Our target was a beta-lactamase hydrolase-like protein from Burkholderiales.

Target sequence: MNAFSPDPIDQALCVTAQVQPDDVPALATAGFRSIVNNRPDYEGGAGQPTSAQLEDAARKAGLEYRYLPVPPTGHTEEQARNMASVVDDLPKPVVAFCRTGRRSAALYRMGKSGT

Starting minibinder sequence: SDEEDRAFYEEFKKMSDDDLRALAARFDGIAKKYARKYRRAMARGGQSGGAVERHQENLRQVIYYSRLINIIEKVLRESAAARQ

Predicted complex (target, then binder):
């Protein structure tokens, strides 16, 4: 068992590497209420779970789900504000992910500093 | 896919359905215990150093036991299908 380890950013949000559909029930058990997917579909090829697969797993586990893809580089202030707004509007605590979690963390921190 | 997961799967296949259900219930209790520890630490706000590491360890335990339950449930589903 593996590199999947959510890191807290604040009381509202943790970030993590790619979430697998089979791990979504564990997130629910841990008390997470929402998932934000910042990783564009197909970025990692055919082996990457799609947003649709993760949304289905989230629905079955009773978690809210938002697909908010951003590219690995070149994040804008608008993308950052949108990320902060989305997290603010979701049932908490929220877990956000991309390939490694770094993009999700950077985006959220950027958006929160502008509020 | 994982060597460790495969090893657990093979061990669980040797167990009766009743024993598997009891084991899954025990693992669920353990996972919930670690989840409560994790949530209490989160409610107290940010910590640094060793406290952060302990909170991360609690969450890793929730994930670990939840994966074991997933394997048990797979074995139970296959057992039920084989009897049909």
């Amino acid at each position: 068992m593996n590199a999947f380890s959510p890191d807290p950013i604040d009381q509202a949000l943790c970030v993590t590497a790619q979430v697998q559909p089979d791990d979504v029930p564990a997130l629910a058990t841990a008390g997470f209420r929402s998932i934000v997917n910042n990783r564009p579909d197909y970025e990692g090829g055919a082996g990457q779970p799609t947003s649709a697969q993760l949304e289905d797993a989230a629905r079955k586990a009773g978690l809210e789900y938002r697909y908010l893809p951003v590219p690995p580089t070149g994040h804008t202030e608008e993308q950052a504000r949108n990320m902060a707004s989305v997290v603010d509007d979701l049932p908490k605590p929220v877990v956000a992910f991309c390939r490694t979690g770094r993009r999700s963390a950077a985006l959220y921190r950027m958006g929160k500093s502008g509020t | 896919s994982d060597e460790e997961d495969r090893a657990f799967y093979e061990e669980f296949k040797k167990m009766s359905d009743d024993d598997l259900r009891a084991l899954a219930a025990r693992f669920d209790g353990i996972a919930k215990k670690y989840a409560r520890k994790y949530r209490r630490a989160m409610a107290r706000g940010g910590q640094s150093g060793g406290a952060v590491e302990r909170h991360q360890e609690n969450l890793r335990q929730v994930i670990y036991y939840s994966r074991l339950i997933n394997i048990i449930e797979k074995v139970l589903r296959e057992s039920a299908a084989a009897r049909q």

No experiments stand behind these structures or binding outcomes; all were computed.

## Design 1

We began with two binder substitutions in helix 3, Leu59 to Pro and Tyr64 to Thr. Leu59 had rested against the target's Pro6, while Tyr64 had no consistent partner. This form was predicted to perform far worse than the start, which remained our working design. It could not be placed reliably on the target. Proline probably disrupted the helix, though this pair alone could not establish that.

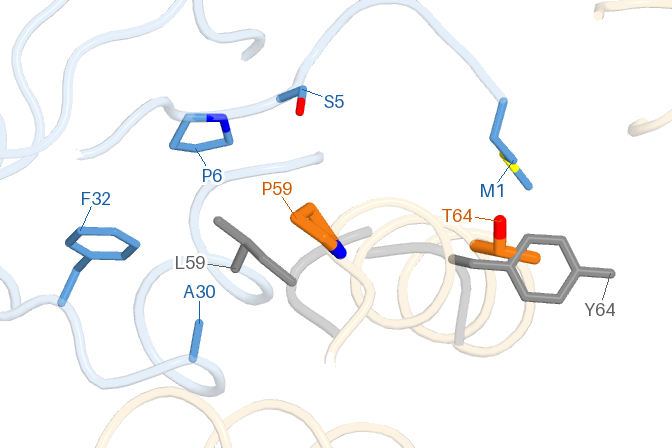
Leu59 to Pro and Tyr64 to Thr, overlaid on the earlier pose, with old side chains gray, new ones orange, and target residues including Met1, Pro6 and Phe32 blue. Each close-up shows one of several predicted models, with close polar atoms joined by dashes; only those that persist from model to model count as bonds in the text.

## Design 2

Next came binder Ile63 to Lys, where helix 3 lay against the target's Phe4. The variant performed far worse than the working design in the predictions, and no dependable binding arrangement emerged. The likely problem was burying a charge against a nonpolar surface.

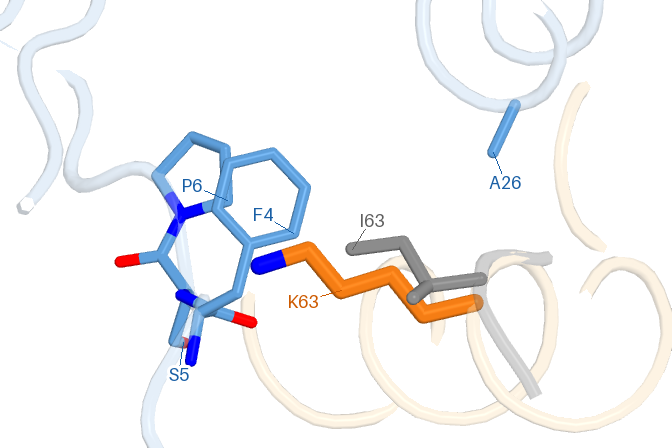
Ile63 to Lys, overlaid on the earlier pose, near target Phe4, Pro6 and Ala26.

## Design 3

A turn farther along, Arg67 to Lys changed a binder residue that only grazed the target's Met1, Asn2 and Asp23. Binding was expected to decrease relative to the working design. The variant's placement was uncertain, so contacts offered no explanation, but positive charge alone seemed insufficient here.

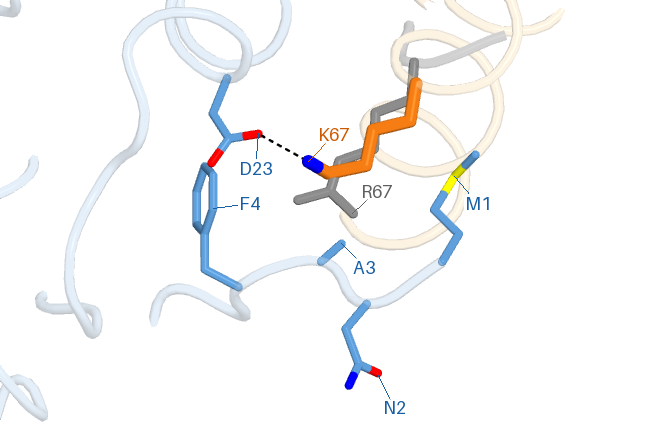
Arg67 to Lys near target Met1, Asn2 and Asp23.

## Design 4

Here the binder took Tyr38 to Phe in helix 2 and Gly45 to Leu in the following loop. Tyr38 had touched the target's Phe32, and Gly45 had made no lasting contact. Versus the working design, predicted binding was stronger, and both substitutions were carried forward.

Phe38 met target Ala30 and Phe32, while Leu45 reached target Asp10 and Gln11. Binder Met42 gained target Pro8 and Gln11, although binder Gln56 lost its hydrogen bond to the target's Pro6 backbone. Broader packing probably helped, but neither substitution could be credited alone.

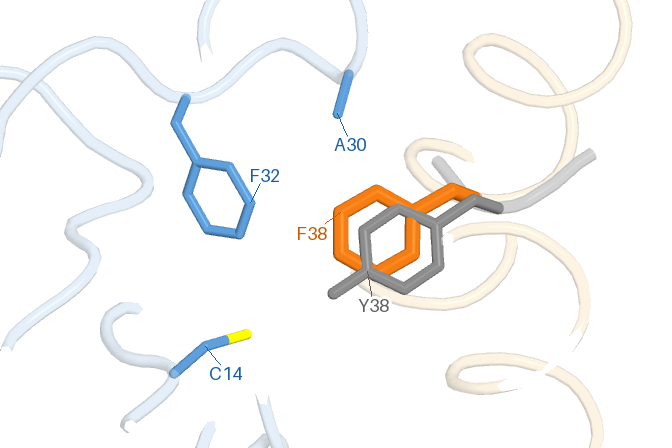
Tyr38 to Phe beside target Cys14, Ala30 and Phe32.

## Design 5

Back in helix 3, binder Ser66 to Gly removed a side chain that sat against the target's Ala26. With glycine in place, the modelled binder appeared to outbind the working design, and replaced it. Gly66 only brushed that alanine. Glycine usually costs helix stability, so perhaps removing a crowded or poorly solvated hydroxyl outweighed that cost.

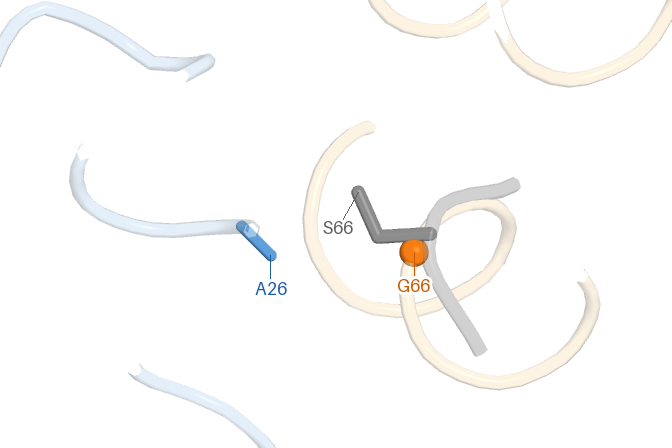
Ser66 to Gly opposite target Ala26.

## Design 6

In helix 1, Phe8 to Tyr altered a binder residue with no regular target contact. Benchmarked against the working design, it ranked about equally for predicted binding and was left behind. Binder Tyr8, Glu4 and Leu68 all picked up the target's Met1, and binder Arg39 reached target Gly31. Contacts with a potentially mobile chain end may have been worth little.

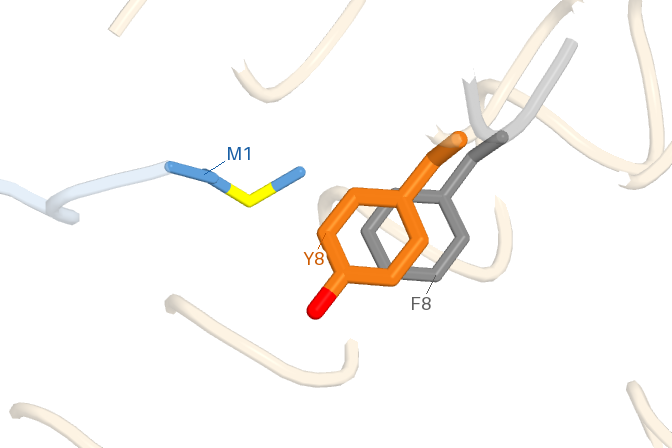
Phe8 to Tyr near target Met1.

## Design 7

Binder Tyr64 to Thr then returned alone, with the tyrosine now leaning on the target's Met1. This form was predicted to perform on a par with the working design and was not kept. Thr64 lost that contact, while binder Leu45 gained target Pro8. Although the background had changed, this pointed to proline as the trouble in the first design.

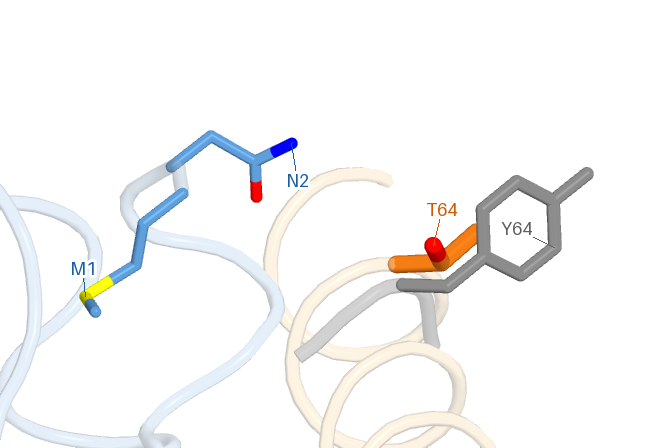
Tyr64 to Thr near target Met1 and Asn2.

## Design 8

Arg67 to Tyr replaced a binder arginine that by now formed a salt bridge with the target's Asp23. In the predictions, the variant performed worse than the working design. Tyr67 lay against target Met1 and hydrogen-bonded to its backbone, but the salt bridge was gone. Since lysine had also fallen short, arginine's reach and forked charged group probably both mattered.

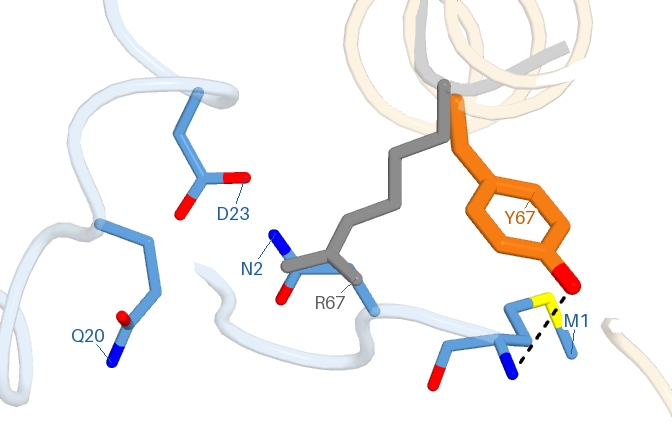
Arg67 to Tyr among target Met1, Asn2, Gln20 and Asp23.

## Design 9

The next binder pair was Arg39 to Ile in helix 2 and Leu45 to Ala in the loop. Arg39 had skimmed target Thr29, Ala30 and Gly31. Leu45 had covered target Asp10 and Gln11, its backbone hydrogen-bonding to the latter. Binding was expected to fall relative to the working design.

Ile39 settled against target Ala30 and Gly31, and binder Arg67 against target Asp23, but Ala45 scarcely reached target Gln11. Lost loop packing was a plausible cause, though isoleucine could have contributed.

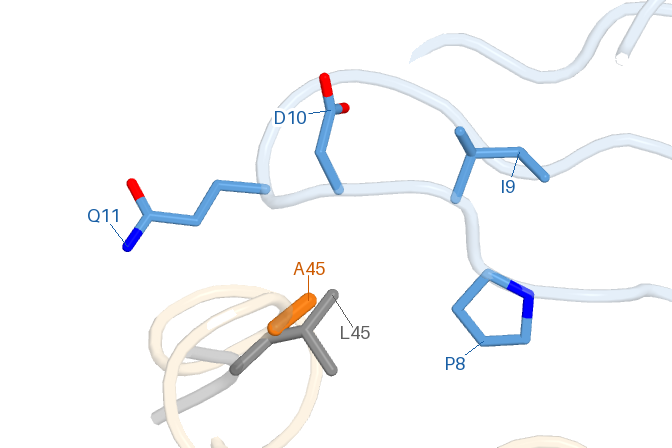
Leu45 to Ala near target Pro8, Asp10 and Gln11.

## Design 10

Binder Leu59 to Met revisited the helix 3 residue that touched the target's Pro6 and Phe32. Versus the working design, predicted binding was weaker. Yet methionine kept both partners and added target Leu27 and Ala30, so the contacts did not explain the drop. Perhaps branched leucine filled this space with less flexibility to lose.

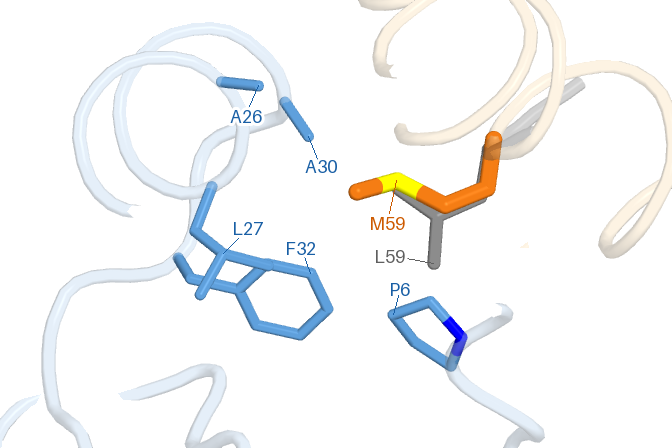
Leu59 to Met among target Pro6, Leu27, Ala30 and Phe32.

## Design 11

Ala31 to Met lengthened a side chain on binder helix 2 that had hardly reached the target's Thr29. With methionine in place, the modelled binder appeared to outbind the working design, and the substitution was retained.

Met31 now pressed against that threonine. Binder Arg39 hydrogen-bonded to the same residue's backbone and met target Ala30, which binder Ala35 released, while binder Val62 shifted from target Thr29 to Ala26. The longer side chain probably filled a gap and helped seat the helix.

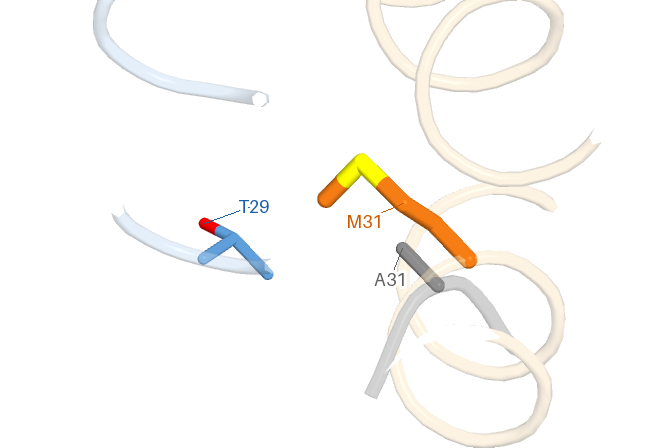
Ala31 to Met beside target Thr29.

## Design 12

We then had binder Asp5 to Lys in helix 1 and His55 to Ala in helix 3. The old residues had contacted target Met1 and Pro8, respectively. Benchmarked against the working design, this variant ranked far higher for predicted binding and took its place.

Both new residues made only glancing contact with those partners. Binder Val52 now met target Pro8, and binder Gln56 left target Asp7 to hydrogen-bond with the Pro6 backbone. Binder Arg60 lost a hydrogen bond to target Ser5. Removing histidine's bulk may have let helix 3 settle, or the charge reversal may have suited this acidic site; the pair left that unresolved.

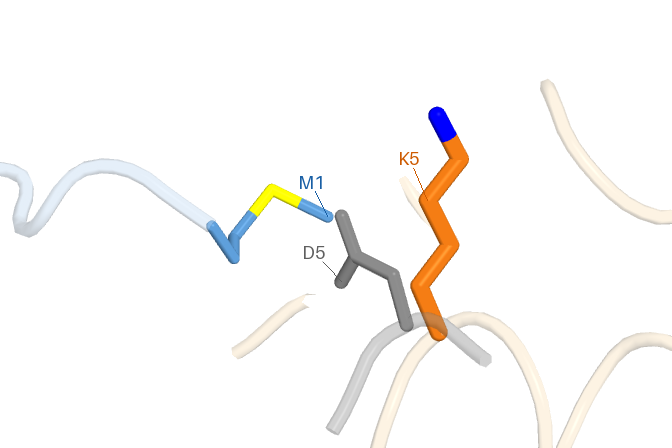
Asp5 to Lys near target Met1.

## Design 13

Binder helix 3 next took Gln56 to Arg and Ile63 to Met. Gln56 had engaged target Pro6 and Pro8, while Ile63 nestled among target Phe4, Asp23, Ala26 and Leu27. This form was predicted to perform level with the working design and was not adopted.

Both positions kept their partners, and Arg56 added a salt bridge to target Asp7. Elsewhere, contacts were gained at target Phe4 and lost at Pro8 and Asp23, so the changes may have cancelled.

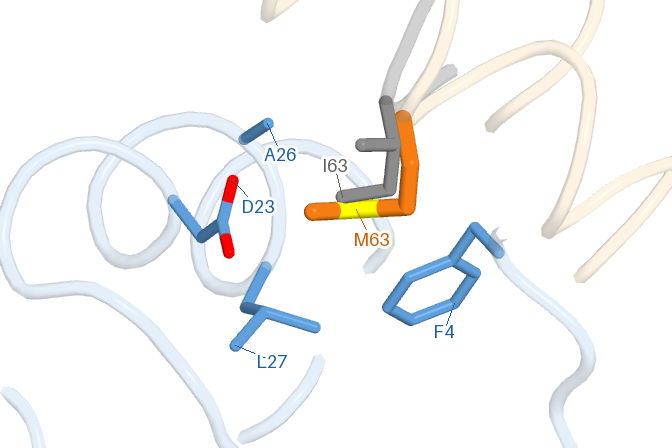
Ile63 to Met among target Phe4, Asp23, Ala26 and Leu27.

## Design 14

Binder Arg39 to Gln replaced a residue that hydrogen-bonded to the target backbone at Thr29 and Ala30. Its predicted performance was on par with the working design, so arginine stayed. Gln39 touched target Ala30 and kept that hydrogen bond, suggesting that a neutral donor could serve here.

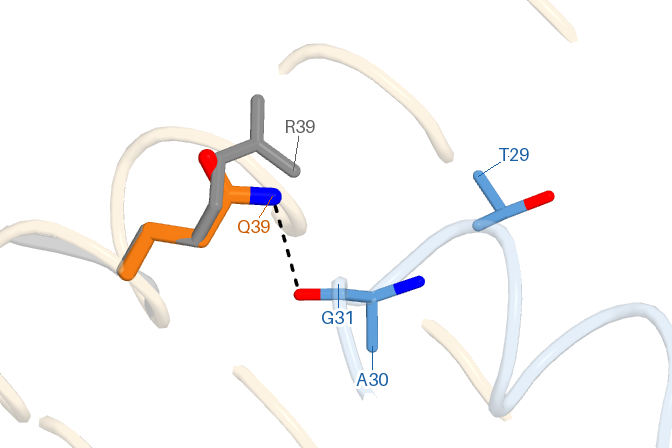
Arg39 to Gln beside target Thr29, Ala30 and Gly31.

## Design 15

Lys32 to Arg in binder helix 2 came with Arg60 to Gln in helix 3. Lys32 had grazed target Thr29, and Arg60 had rested on target Phe4. Binding was expected to stay level with the working design, and neither was retained. Arg32 closed on target Thr29, while Gln60 touched target Phe4 and Pro6 and hydrogen-bonded to the Phe4 backbone. These contacts may merely have replaced interactions with water.

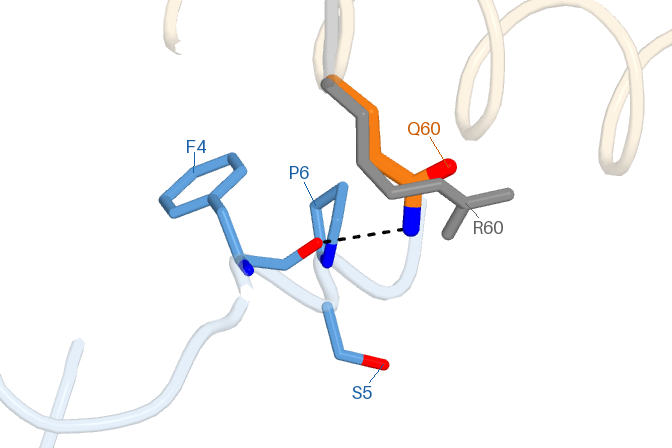
Arg60 to Gln beside target Phe4, Ser5 and Pro6.

## Design 16

Binder Asp2 to Glu in helix 1 accompanied Met42 to Phe in helix 2. Asp2 had brushed target Met1, while Met42 lay against target Pro8, Gln11 and Cys14. Versus the working design, predicted binding was about equivalent, and the pair was dropped.

Glu2 had no stable partner. Phe42 added target Leu13 and Pro93, but binder Phe38 lost target Cys14 and binder Leu45 lost target Gln11. The ring seemingly gained ground at its neighbors' expense.

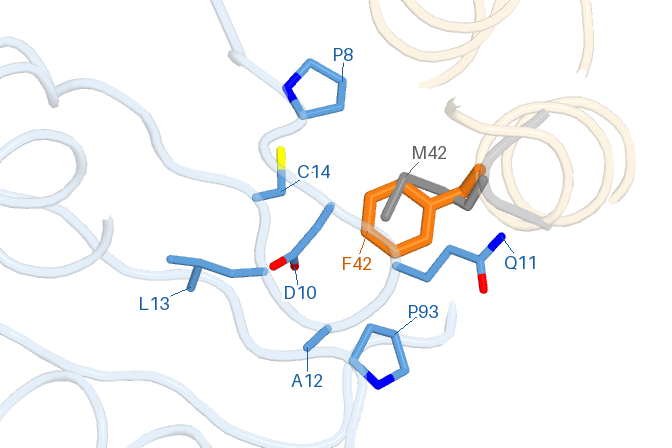
Met42 to Phe among target Pro8, Gln11, Leu13, Cys14 and Pro93.

## Design 17

Binder Asp2 to Met again changed the residue that lightly touched target Met1. With methionine in place, the modelled binder appeared to match the working design, which stayed unchanged. Met2 merely skimmed target Asn2, so this position was probably too peripheral to matter.

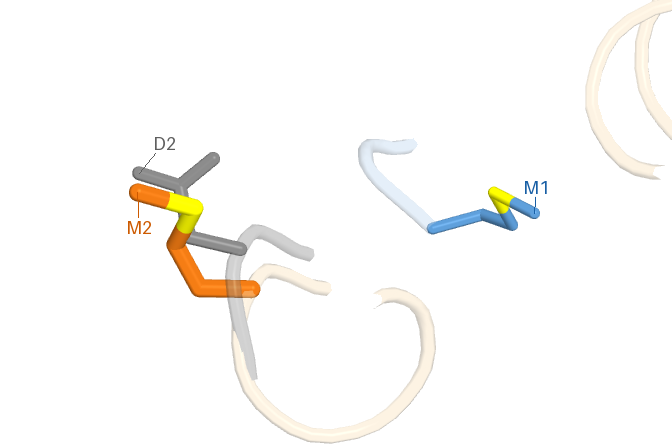
Asp2 to Met near target Met1.

## What the predictions favored

The best design overall was Design 12, predicted to bind far better than the start. It carried Asp5 to Lys, Ala31 to Met, Tyr38 to Phe, Gly45 to Leu, His55 to Ala and Ser66 to Gly.

Final sequence: SDEEKRAFYEEFKKMSDDDLRALAARFDGIMKKYARKFRRAMARLGQSGGAVERAQENLRQVIYYGRLINIIEKVLRESAAARQ

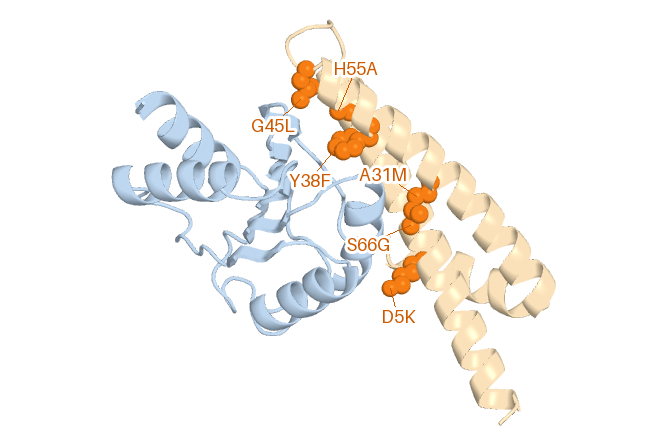
The final complex, with the target pale blue, the binder pale orange, and side chains that differ from the start as orange spheres.

So what did this target want? The predictions favored a largely nonpolar face on binder helices 2 and 3. On helix 3, that meant leucine at 59 against target Phe4, Pro6 and Phe32, and a hydrophobic residue at 63 against target Phe4, Ala26 and Leu27. Alongside, binder Met31 covered target Thr29, binder Phe38 met target Phe32, and binder Met42 and Leu45 covered target Pro8 and Gln11.

Around that face, they favored arginine at binder position 67 for target Asp23, with donors at 39, 56 and the untested 70 hydrogen-bonding to the target backbone. Glycine suited binder position 66. Alanine at 55 was favored only in combination with lysine at 5, and Phe38 and Leu45 likewise arrived together.

In the binder, the predictions argued against proline or methionine at 59, lysine at 63, lysine or tyrosine at 67, and isoleucine at 39 paired with alanine at 45. Extra contacts alone, particularly at the target's amino terminus, did not ensure stronger predicted binding.